# Nanobody mutations against a Cenarchaeum DUF5615 protein

Target, a DUF5615 domain-containing protein from unclassified Cenarchaeum: MGTSVLVDAQTKGWGTDNEEQIRQAYTDVKYVGESPNLPSDSSDHVIASYCLDNDCDLLTQDKKAYTPWLDQGVDKVHISIFSRGKQTIYLVQKA

Starting nanobody: QVQLVESGGGLVQAGGSLRLSCAASGFTSRILQMRWYRQAPGKEREWVAAIRAIGGSTYYADSVKGRFTISRDNAKNTVYLQMNSLKPEDTAVYYCNVLTVDSDFNLENYWGQGTQVTVSA

Predicted starting complex, target first:
Amino acid sequence: MGTSVLVDAQTKGWGTDNEEQIRQAYTDVKYVGESPNLPSDSSDHVIASYCLDNDCDLLTQDKKAYTPWLDQGVDKVHISIFSRGKQTIYLVQKA
Amino acid sequence: QVQLVESGGGLVQAGGSLRLSCAASGFTSRILQMRWYRQAPGKEREWVAAIRAIGGSTYYADSVKGRFTISRDNAKNTVYLQMNSLKPEDTAVYYCNVLTVDSDFNLENYWGQGTQVTVSA
């Protein structure tokens, strides 16, 4: 249908505050902690695995959240950096 | 100045093919996606296909899967829609759409003027 993004647990407040903007780019917006498959204490490794299995980007406040993506066979990761609402947000994408 | 210029529309018999082009220029923000939409008379505009700028993944509406292919020439900043096995229900004005993002996470949609595709029985 469209593109998907996952918002990690620490970023949930920012994600809900900016969901209208996010939905301009993504038709499927998911939050860690809102399904049994991704409980709020999911590790970065679990989050990376989910994103790669589901062709899903990641919105996070953790600039190092990308590192497990490389361990899982992704050749290249693209990280976009945004300053919005006095918060630094990273968008992690498989390149 | 931002410009999106569609071309390649026309009249074609059912079963035929057309290739639409959209030349994009004048963007100062980063392109996230390039997309095609269409609007038939009396209907709302509907999404057809998208291509991501990063990674190049492609996505299609169910009604066009297997028949349409979106592609991009990054050197020319041009997006294409190859339309095969055309049906009369594909008749519509086709619009190019570009989604950009700036460093403050401000997203903007840009639209072309549209190009008419008419598929006769």

Numbering runs sequentially along each chain rather than by an antibody scheme, and all mutations are in the nanobody. Structures and binding outcomes alike are computed predictions, and none has been measured.

The nanobody's CDR3 lies between the target's helical residues Trp14, Gln21, Ile22, Gln24 and Ala25 and its Phe82–Arg84 strand. CDR2 faces target Thr3, Asp55, Asp57 and His78, while CDR1 reaches target Thr3, Ala25 and Ser80.

## Round 1: threonine in place of Tyr59, valine in place of Phe105

The variant ranks far below the starting design and has no reliable pose. Tyr59 in CDR2 normally hydrogen-bonds to target Asp55, and Phe105 in CDR3 nestles among target Trp14, Gln21, Ile22, Phe82 and Arg84. Both replacements are probably too short to take over these roles.

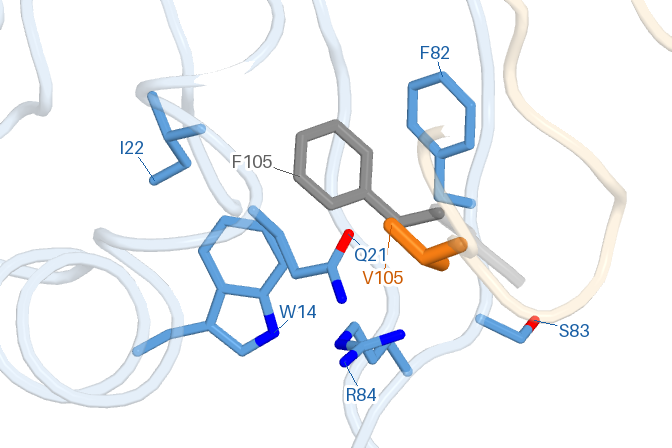
Valine (orange) in place of Phe105 (gray), overlaid on the earlier pose near target Trp14, Ile22 and Phe82 (blue). These views use one predicted model apiece and draw its polar contacts as dashes; the text counts only contacts that most of the models share.

## Round 2: tyrosine in place of Leu32, tyrosine in place of Phe105

Predicted binding is sharply reduced, and the placement is uncertain. Leu32 in CDR1 only grazes target Ala25, so a ring there may not fit. The hydroxyl added at 105 may also be unwelcome in a largely nonpolar pocket.

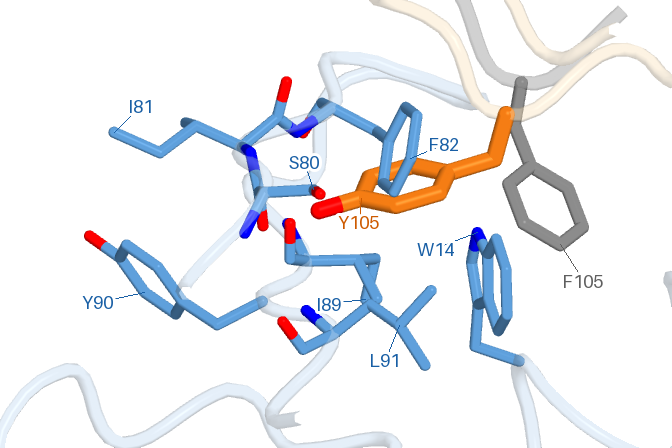
Tyrosine in place of Phe105, overlaid on the earlier pose near target Trp14, Phe82 and Leu91.

## Round 3: threonine in place of Tyr59, phenylalanine in place of Leu99

This pair comes out far behind in the prediction, without a dependable pose. Leu99 in CDR3 rests against target Gln24 and Ala25, where a ring might crowd the helix. Removing the Tyr59 ring could equally be responsible.

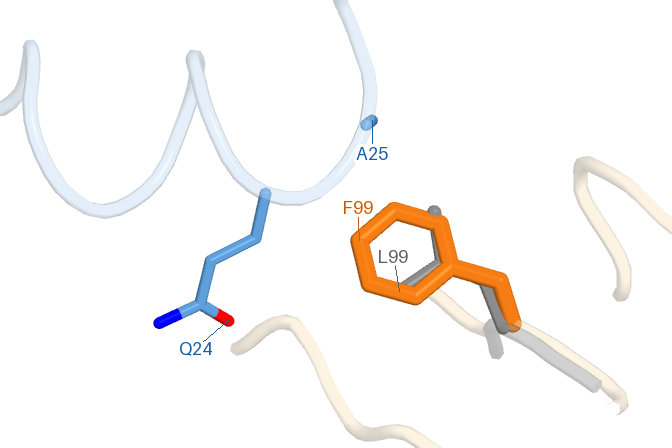
Phenylalanine in place of Leu99, with target Gln24 and Ala25.

## Round 4: isoleucine in place of Leu99, tyrosine in place of Phe105

The design is greatly inferior by the score, and no convincing complex forms. Both changes look conservative, but one moves a branch closer to the backbone beside target Ala25 and the other brings a polar group toward target Trp14 and Ile22.

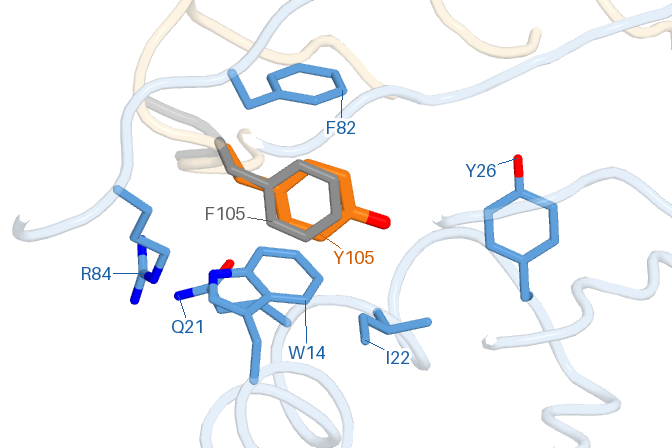
Tyrosine in place of Phe105, with target Trp14, Ile22 and Phe82.

## Round 5: isoleucine in place of Gly55, isoleucine in place of Leu99

The variant ranks much lower. Ile55 in CDR2 packs against target Ala95, which glycine only brushed, but neighboring Ile54 loses target Gln93 and Ala95. Ile99 retreats from the target helix, and Gln33 loses its hydrogen bond to target Thr3. The added bulk seems to displace existing packing.

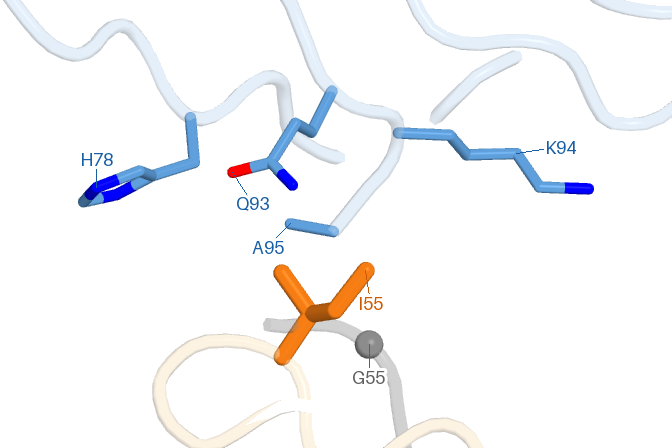
Isoleucine in place of Gly55, with target His78, Lys94 and Ala95.

## Round 6: glycine in place of Arg35, arginine in place of Ile54

Predicted binding is heavily reduced. Glycine cannot replace the hydrogen bond from Arg35 in CDR1 to the backbone of target Gln24. Arg54 keeps target His78 but lacks isoleucine's packing on target Gln93 and Ala95, and Gln33 loses its hydrogen bonds too.

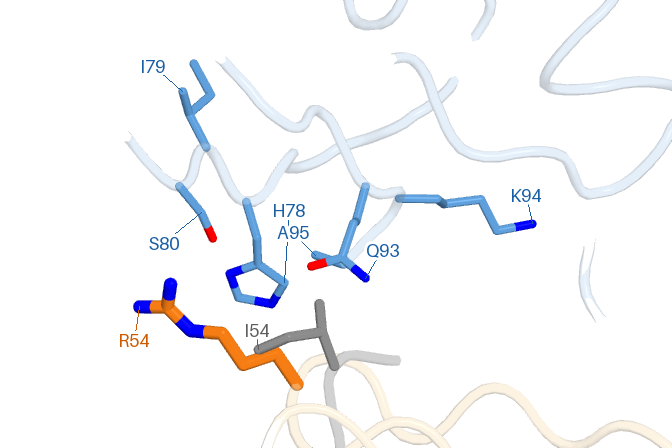
Arginine in place of Ile54, with target His78, Gln93 and Ala95.

## Round 7: histidine in place of Gln33, glutamate in place of Asp104

This pair ranks higher and becomes the best design so far. His33 in CDR1 gives up glutamine's hydrogen bond to target Thr3, keeps the one to the backbone of target Ala25 and packs against both residues. Glu104 in CDR3 retains its backbone bond to target Arg84, while Arg52 and Ser57 gain hydrogen bonds to target Asp55. A ring that combines packing with polarity may help, although neither mutation is tested alone.

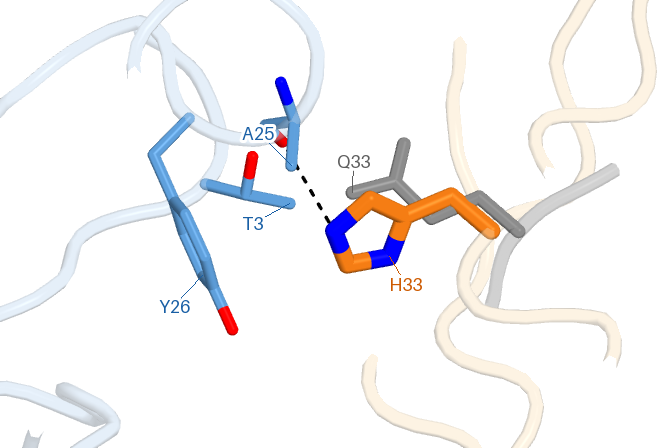
Histidine in place of Gln33, with target Thr3, Ala25 and Tyr26.

## Round 8: alanine in place of Leu99, leucine in place of Asn106, isoleucine in place of Leu107

Predicted binding is improved, and all three CDR3 mutations join His33 and Glu104 in the best design so far. Ala99 still reaches target Ala25, while Leu106 gives up asparagine's hydrogen bond to target Arg84. Ile107 trades packing on target Gln21 for a backbone hydrogen bond and packs on target Gln24 and Ala25. Phe105 now reaches target Leu59, suggesting that the loop as a whole seats better.

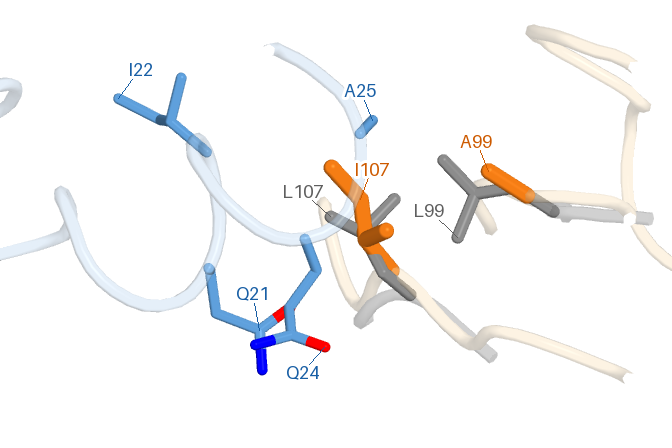
Isoleucine in place of Leu107 and alanine in place of Leu99, with target Gln21, Gln24 and Ala25.

## Round 9: proline in place of Leu32, alanine in place of Arg35, tryptophan in place of Phe105

The variant falls far behind the best design so far in the prediction and has no trustworthy pose. Alanine cannot make arginine's bond to target Gln24, proline may distort CDR1, and tryptophan may overfill the pocket beside target Phe82.

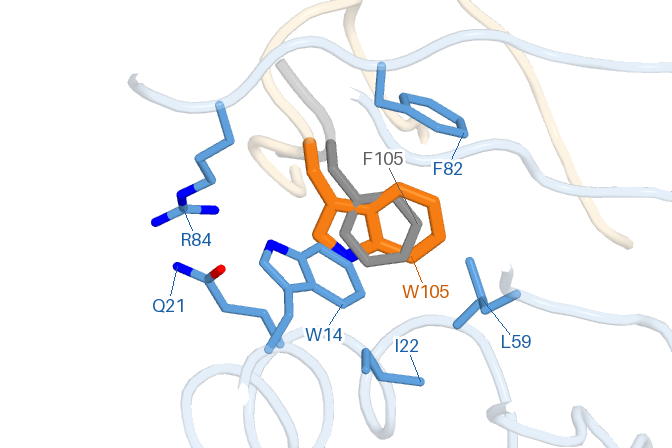
Tryptophan in place of Phe105, with target Trp14, Leu59 and Phe82.

## Round 10: tryptophan in place of Gly55, phenylalanine in place of Glu104

By the score, this design is markedly inferior. Trp55 adds packing on target His78 and Ala95, and Phe104 on target Ser83. However, Ile54 loses target Gln93 and Phe105 loses its backbone bond to target Arg84, so the new rings may unsettle their neighbors.

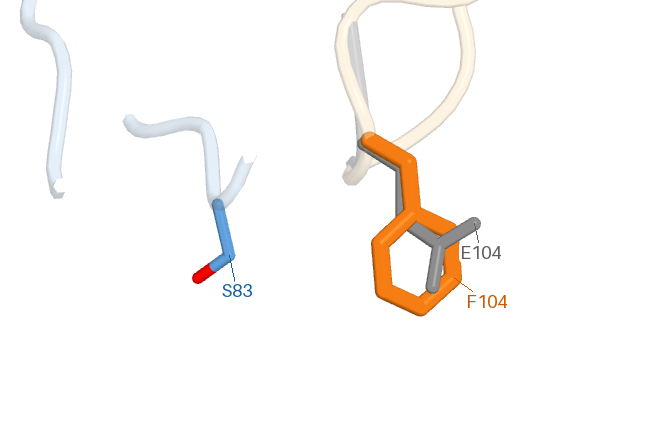
Phenylalanine in place of Glu104, with target Ser83.

## Round 11: tyrosine in place of Arg35, glutamate in place of Asp102, serine in place of Phe105

The combination ranks far lower, with its pose unresolved. Serine would leave the target's nonpolar pocket mostly empty, and tyrosine may miss arginine's bond to target Gln24. Asp102 in CDR3 only skims target Phe82, so its role is unclear.

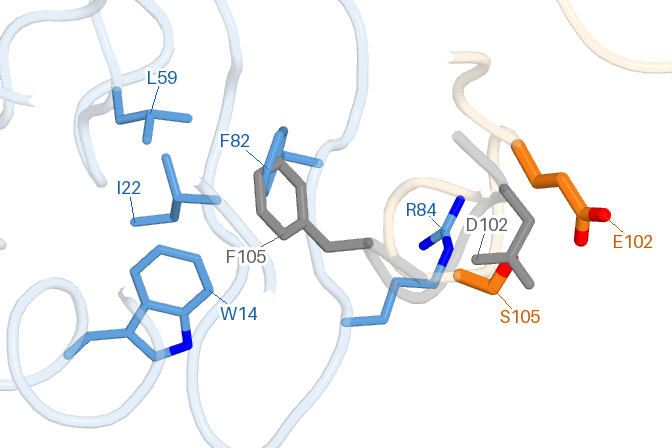
Serine in place of Phe105 and glutamate in place of Asp102, with target Trp14, Phe82 and Arg84.

## Round 12: tryptophan in place of Leu32, arginine in place of Asn109

Predicted binding drops steeply, and no credible pose emerges. Leu32 sits lightly against target Ala25, Tyr26, Leu91 and Gln93, perhaps without room for tryptophan. Arginine may be too long to preserve the bond from Asn109 in CDR3 to the backbone of target Gln24.

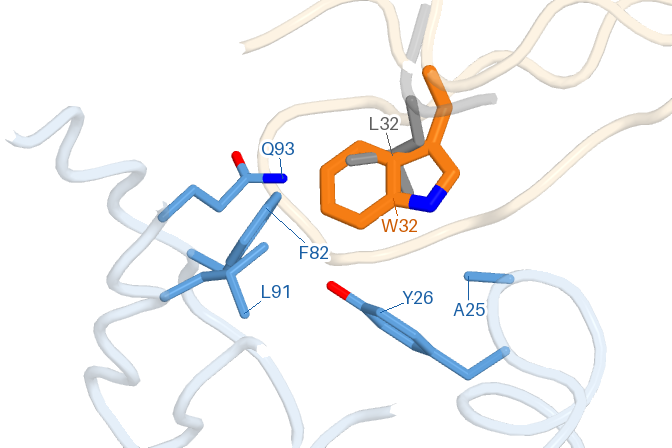
Tryptophan in place of Leu32, with target Ala25, Tyr26 and Leu91.

## Round 13: proline in place of Ala50, serine in place of Gly55

Predicted binding is essentially unchanged, and these CDR2 mutations are not kept. Pro50 gains packing on target Gly2 and Thr3, while Tyr59 loses target Thr3 and Ile54 loses target Gln93. Ser55, like glycine, hardly meets the target. Gains and losses appear to cancel.

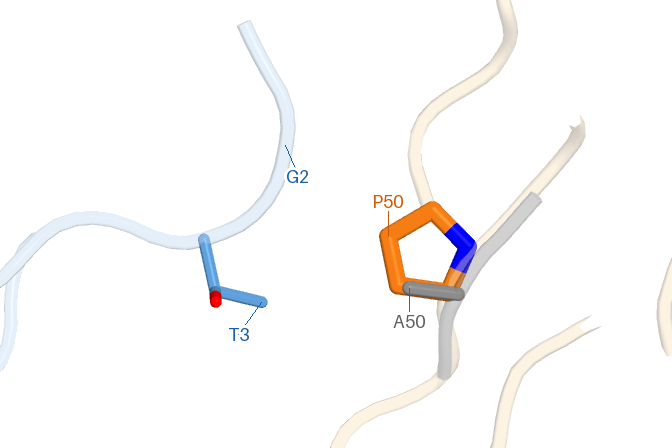
Proline in place of Ala50, with target Gly2 and Thr3.

## Round 14: threonine in place of Gly55, isoleucine in place of Phe105, isoleucine in place of Leu106

The design ranks much lower and cannot be placed with confidence. Gly55 and Leu106 have little target contact to lose, though branched replacements could strain their loops. Ile105 is hydrophobic but lacks the flat ring that spans target Trp14, Leu59 and Phe82.

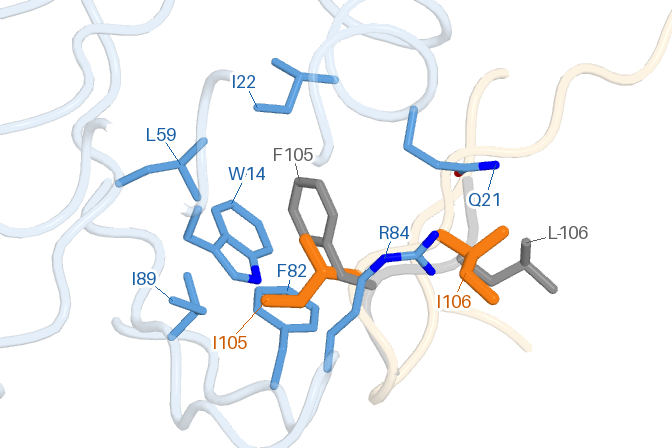
Isoleucine in place of Phe105 and of Leu106, overlaid on the earlier pose near target Trp14, Phe82 and Arg84.

## Round 15: phenylalanine in place of Leu32, glutamine in place of Arg35, tryptophan in place of Phe105

This set comes out far behind in the prediction. Phe32 and Trp105 both pack on target Tyr26 and Leu91, but position 105 loses target Trp14 and Arg84. Gln35 makes no lasting contact, and His33 loses its bond to target Ala25. Extra aromatic packing seems a poor exchange for these anchors.

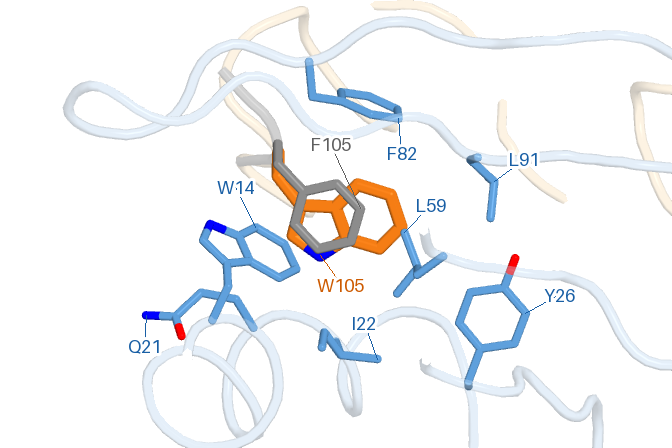
Tryptophan in place of Phe105, with target Tyr26, Phe82 and Leu91.

## Round 16: methionine in place of His33, valine in place of Ile54

The variant is about level by the score and is not carried forward. Met33 packs on target Thr3 and Tyr26 without histidine's bond to target Ala25, which Leu32 now packs against. Val54 keeps target His78, Gln93 and Ala95. This suggests that packing can largely suffice at both positions.

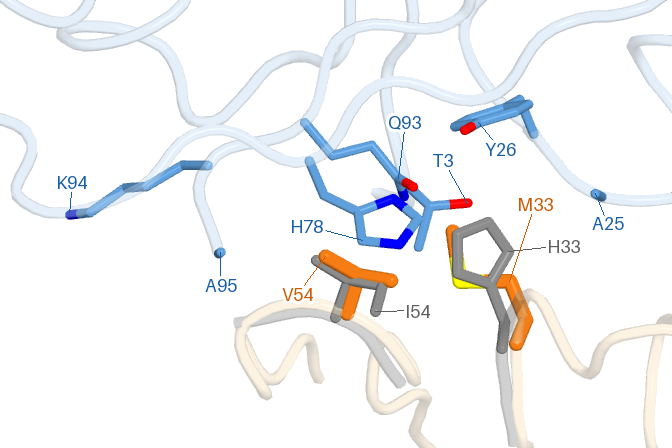
Valine in place of Ile54 and methionine in place of His33, with target Thr3, Tyr26, His78 and Gln93.

## Round 17: leucine in place of Ala99, proline in place of Ser103

Predicted binding is greatly reduced. Leu99 still packs on target Ala25, and Pro103 in CDR3 keeps the backbone pairing with target Ser83, so the local contacts do not explain the drop. Elsewhere, His33 loses packing on target Ala25 and Asn109 its bond to target Gln24.

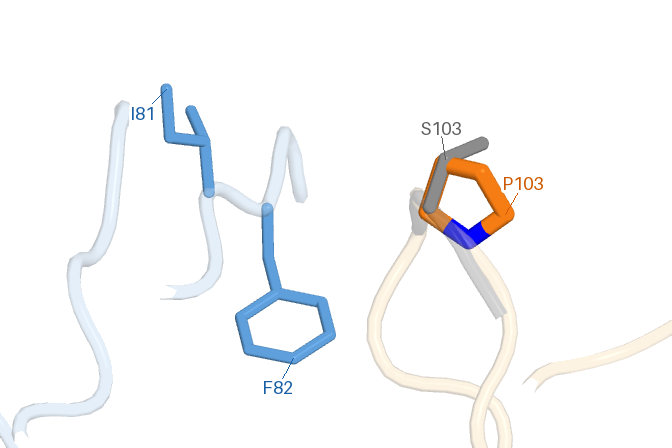
Proline in place of Ser103, with target Ile81 and Phe82.

## Round 18: lysine in place of Arg52, phenylalanine in place of Tyr59

This CDR2 pair comes out ahead in the prediction and becomes the best design so far. Lys52 loses arginine's backbone contact with target Ser4 but keeps the salt bridge to target Asp57 and adds one to target Asp55. Phe59 gives up the hydroxyl bond to target Asp55 while retaining the ring's packing, and His33 gains a hydrogen bond to target Thr3. The pair may let the positive charge sit better between the aspartates.

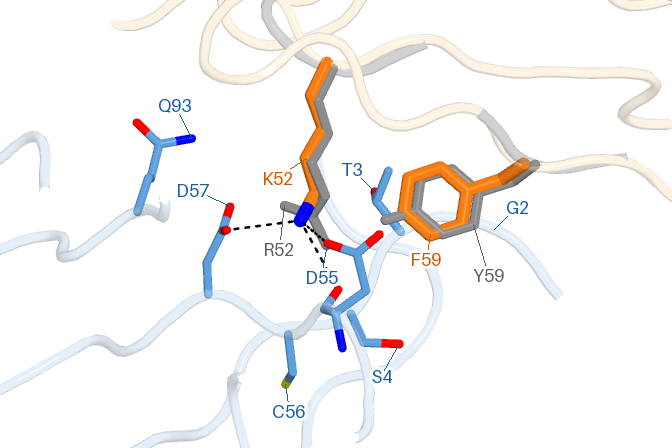
Lysine in place of Arg52 and phenylalanine in place of Tyr59, with target Thr3, Asp55 and Asp57.

## Round 19: leucine in place of Ala99, alanine in place of Val101, tryptophan in place of Phe105

The variant is far inferior by the score. Within CDR3, Ala101 keeps target Phe82, Leu99 adds target Gln24, and Trp105 trades packing on target Arg84 for Leu91. Yet His33 loses its bond to target Thr3, and Arg35 its bond to target Gln24. A bulkier CDR3 may push CDR1 out of position.

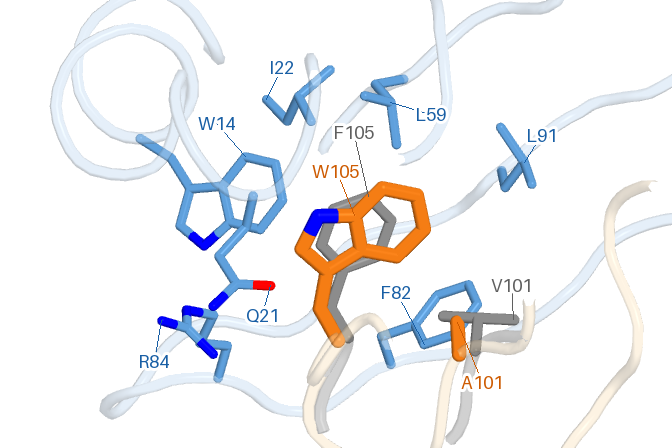
Tryptophan in place of Phe105 and alanine in place of Val101, with target Trp14, Phe82 and Leu91.

## The resulting design

The overall best comes from round 18. It carries His33, Lys52, Phe59, Ala99, Glu104, Leu106 and Ile107, and it ranks far above the start with a confidently predicted interface.

Final nanobody: QVQLVESGGGLVQAGGSLRLSCAASGFTSRILHMRWYRQAPGKEREWVAAIKAIGGSTFYADSVKGRFTISRDNAKNTVYLQMNSLKPEDTAVYYCNVATVDSEFLIENYWGQGTQVTVSA

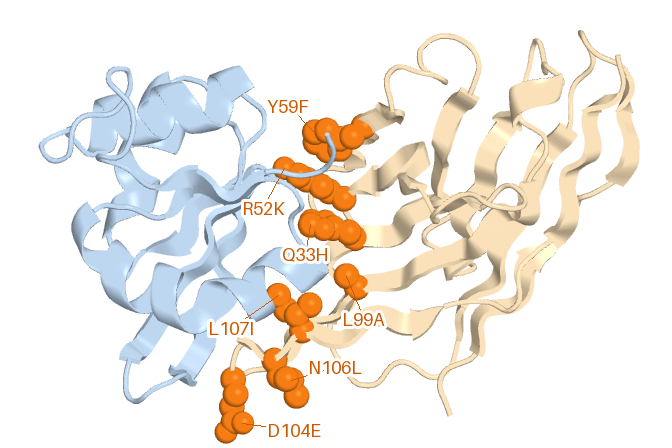
The final complex, with the target pale blue, the nanobody pale orange and side chains that differ from the start as orange spheres.

## What the target wants

The predictions favor phenylalanine at nanobody position 105, set among target Trp14, Ile22, Leu59 and Phe82. Every variant replacing it ranks far lower, although each carries other mutations. Beside it, the backbone of residues 103–105 bonds to target Ser83 and Arg84.

Along the target helix, the favored arrangement is a small Ala99, an aliphatic Ile107, and hydrogen bonds from His33, Arg35 and Asn109 to the backbone of target Gln24 and Ala25. In CDR2, the predictions favor a positive charge at 52 facing target Asp55 and Asp57, an aromatic ring at 59 over target Gly2 and Thr3, and a branched aliphatic residue at 54 against target His78.

The predictions argue against replacing Phe105 or Arg35, removing the ring at 59, putting rings at 32, and placing bulky or branched residues at 55. Since mutations always come in groups, these are recurring patterns rather than isolated effects. Added packing repeatedly fails to help when established hydrogen bonds are lost along with it.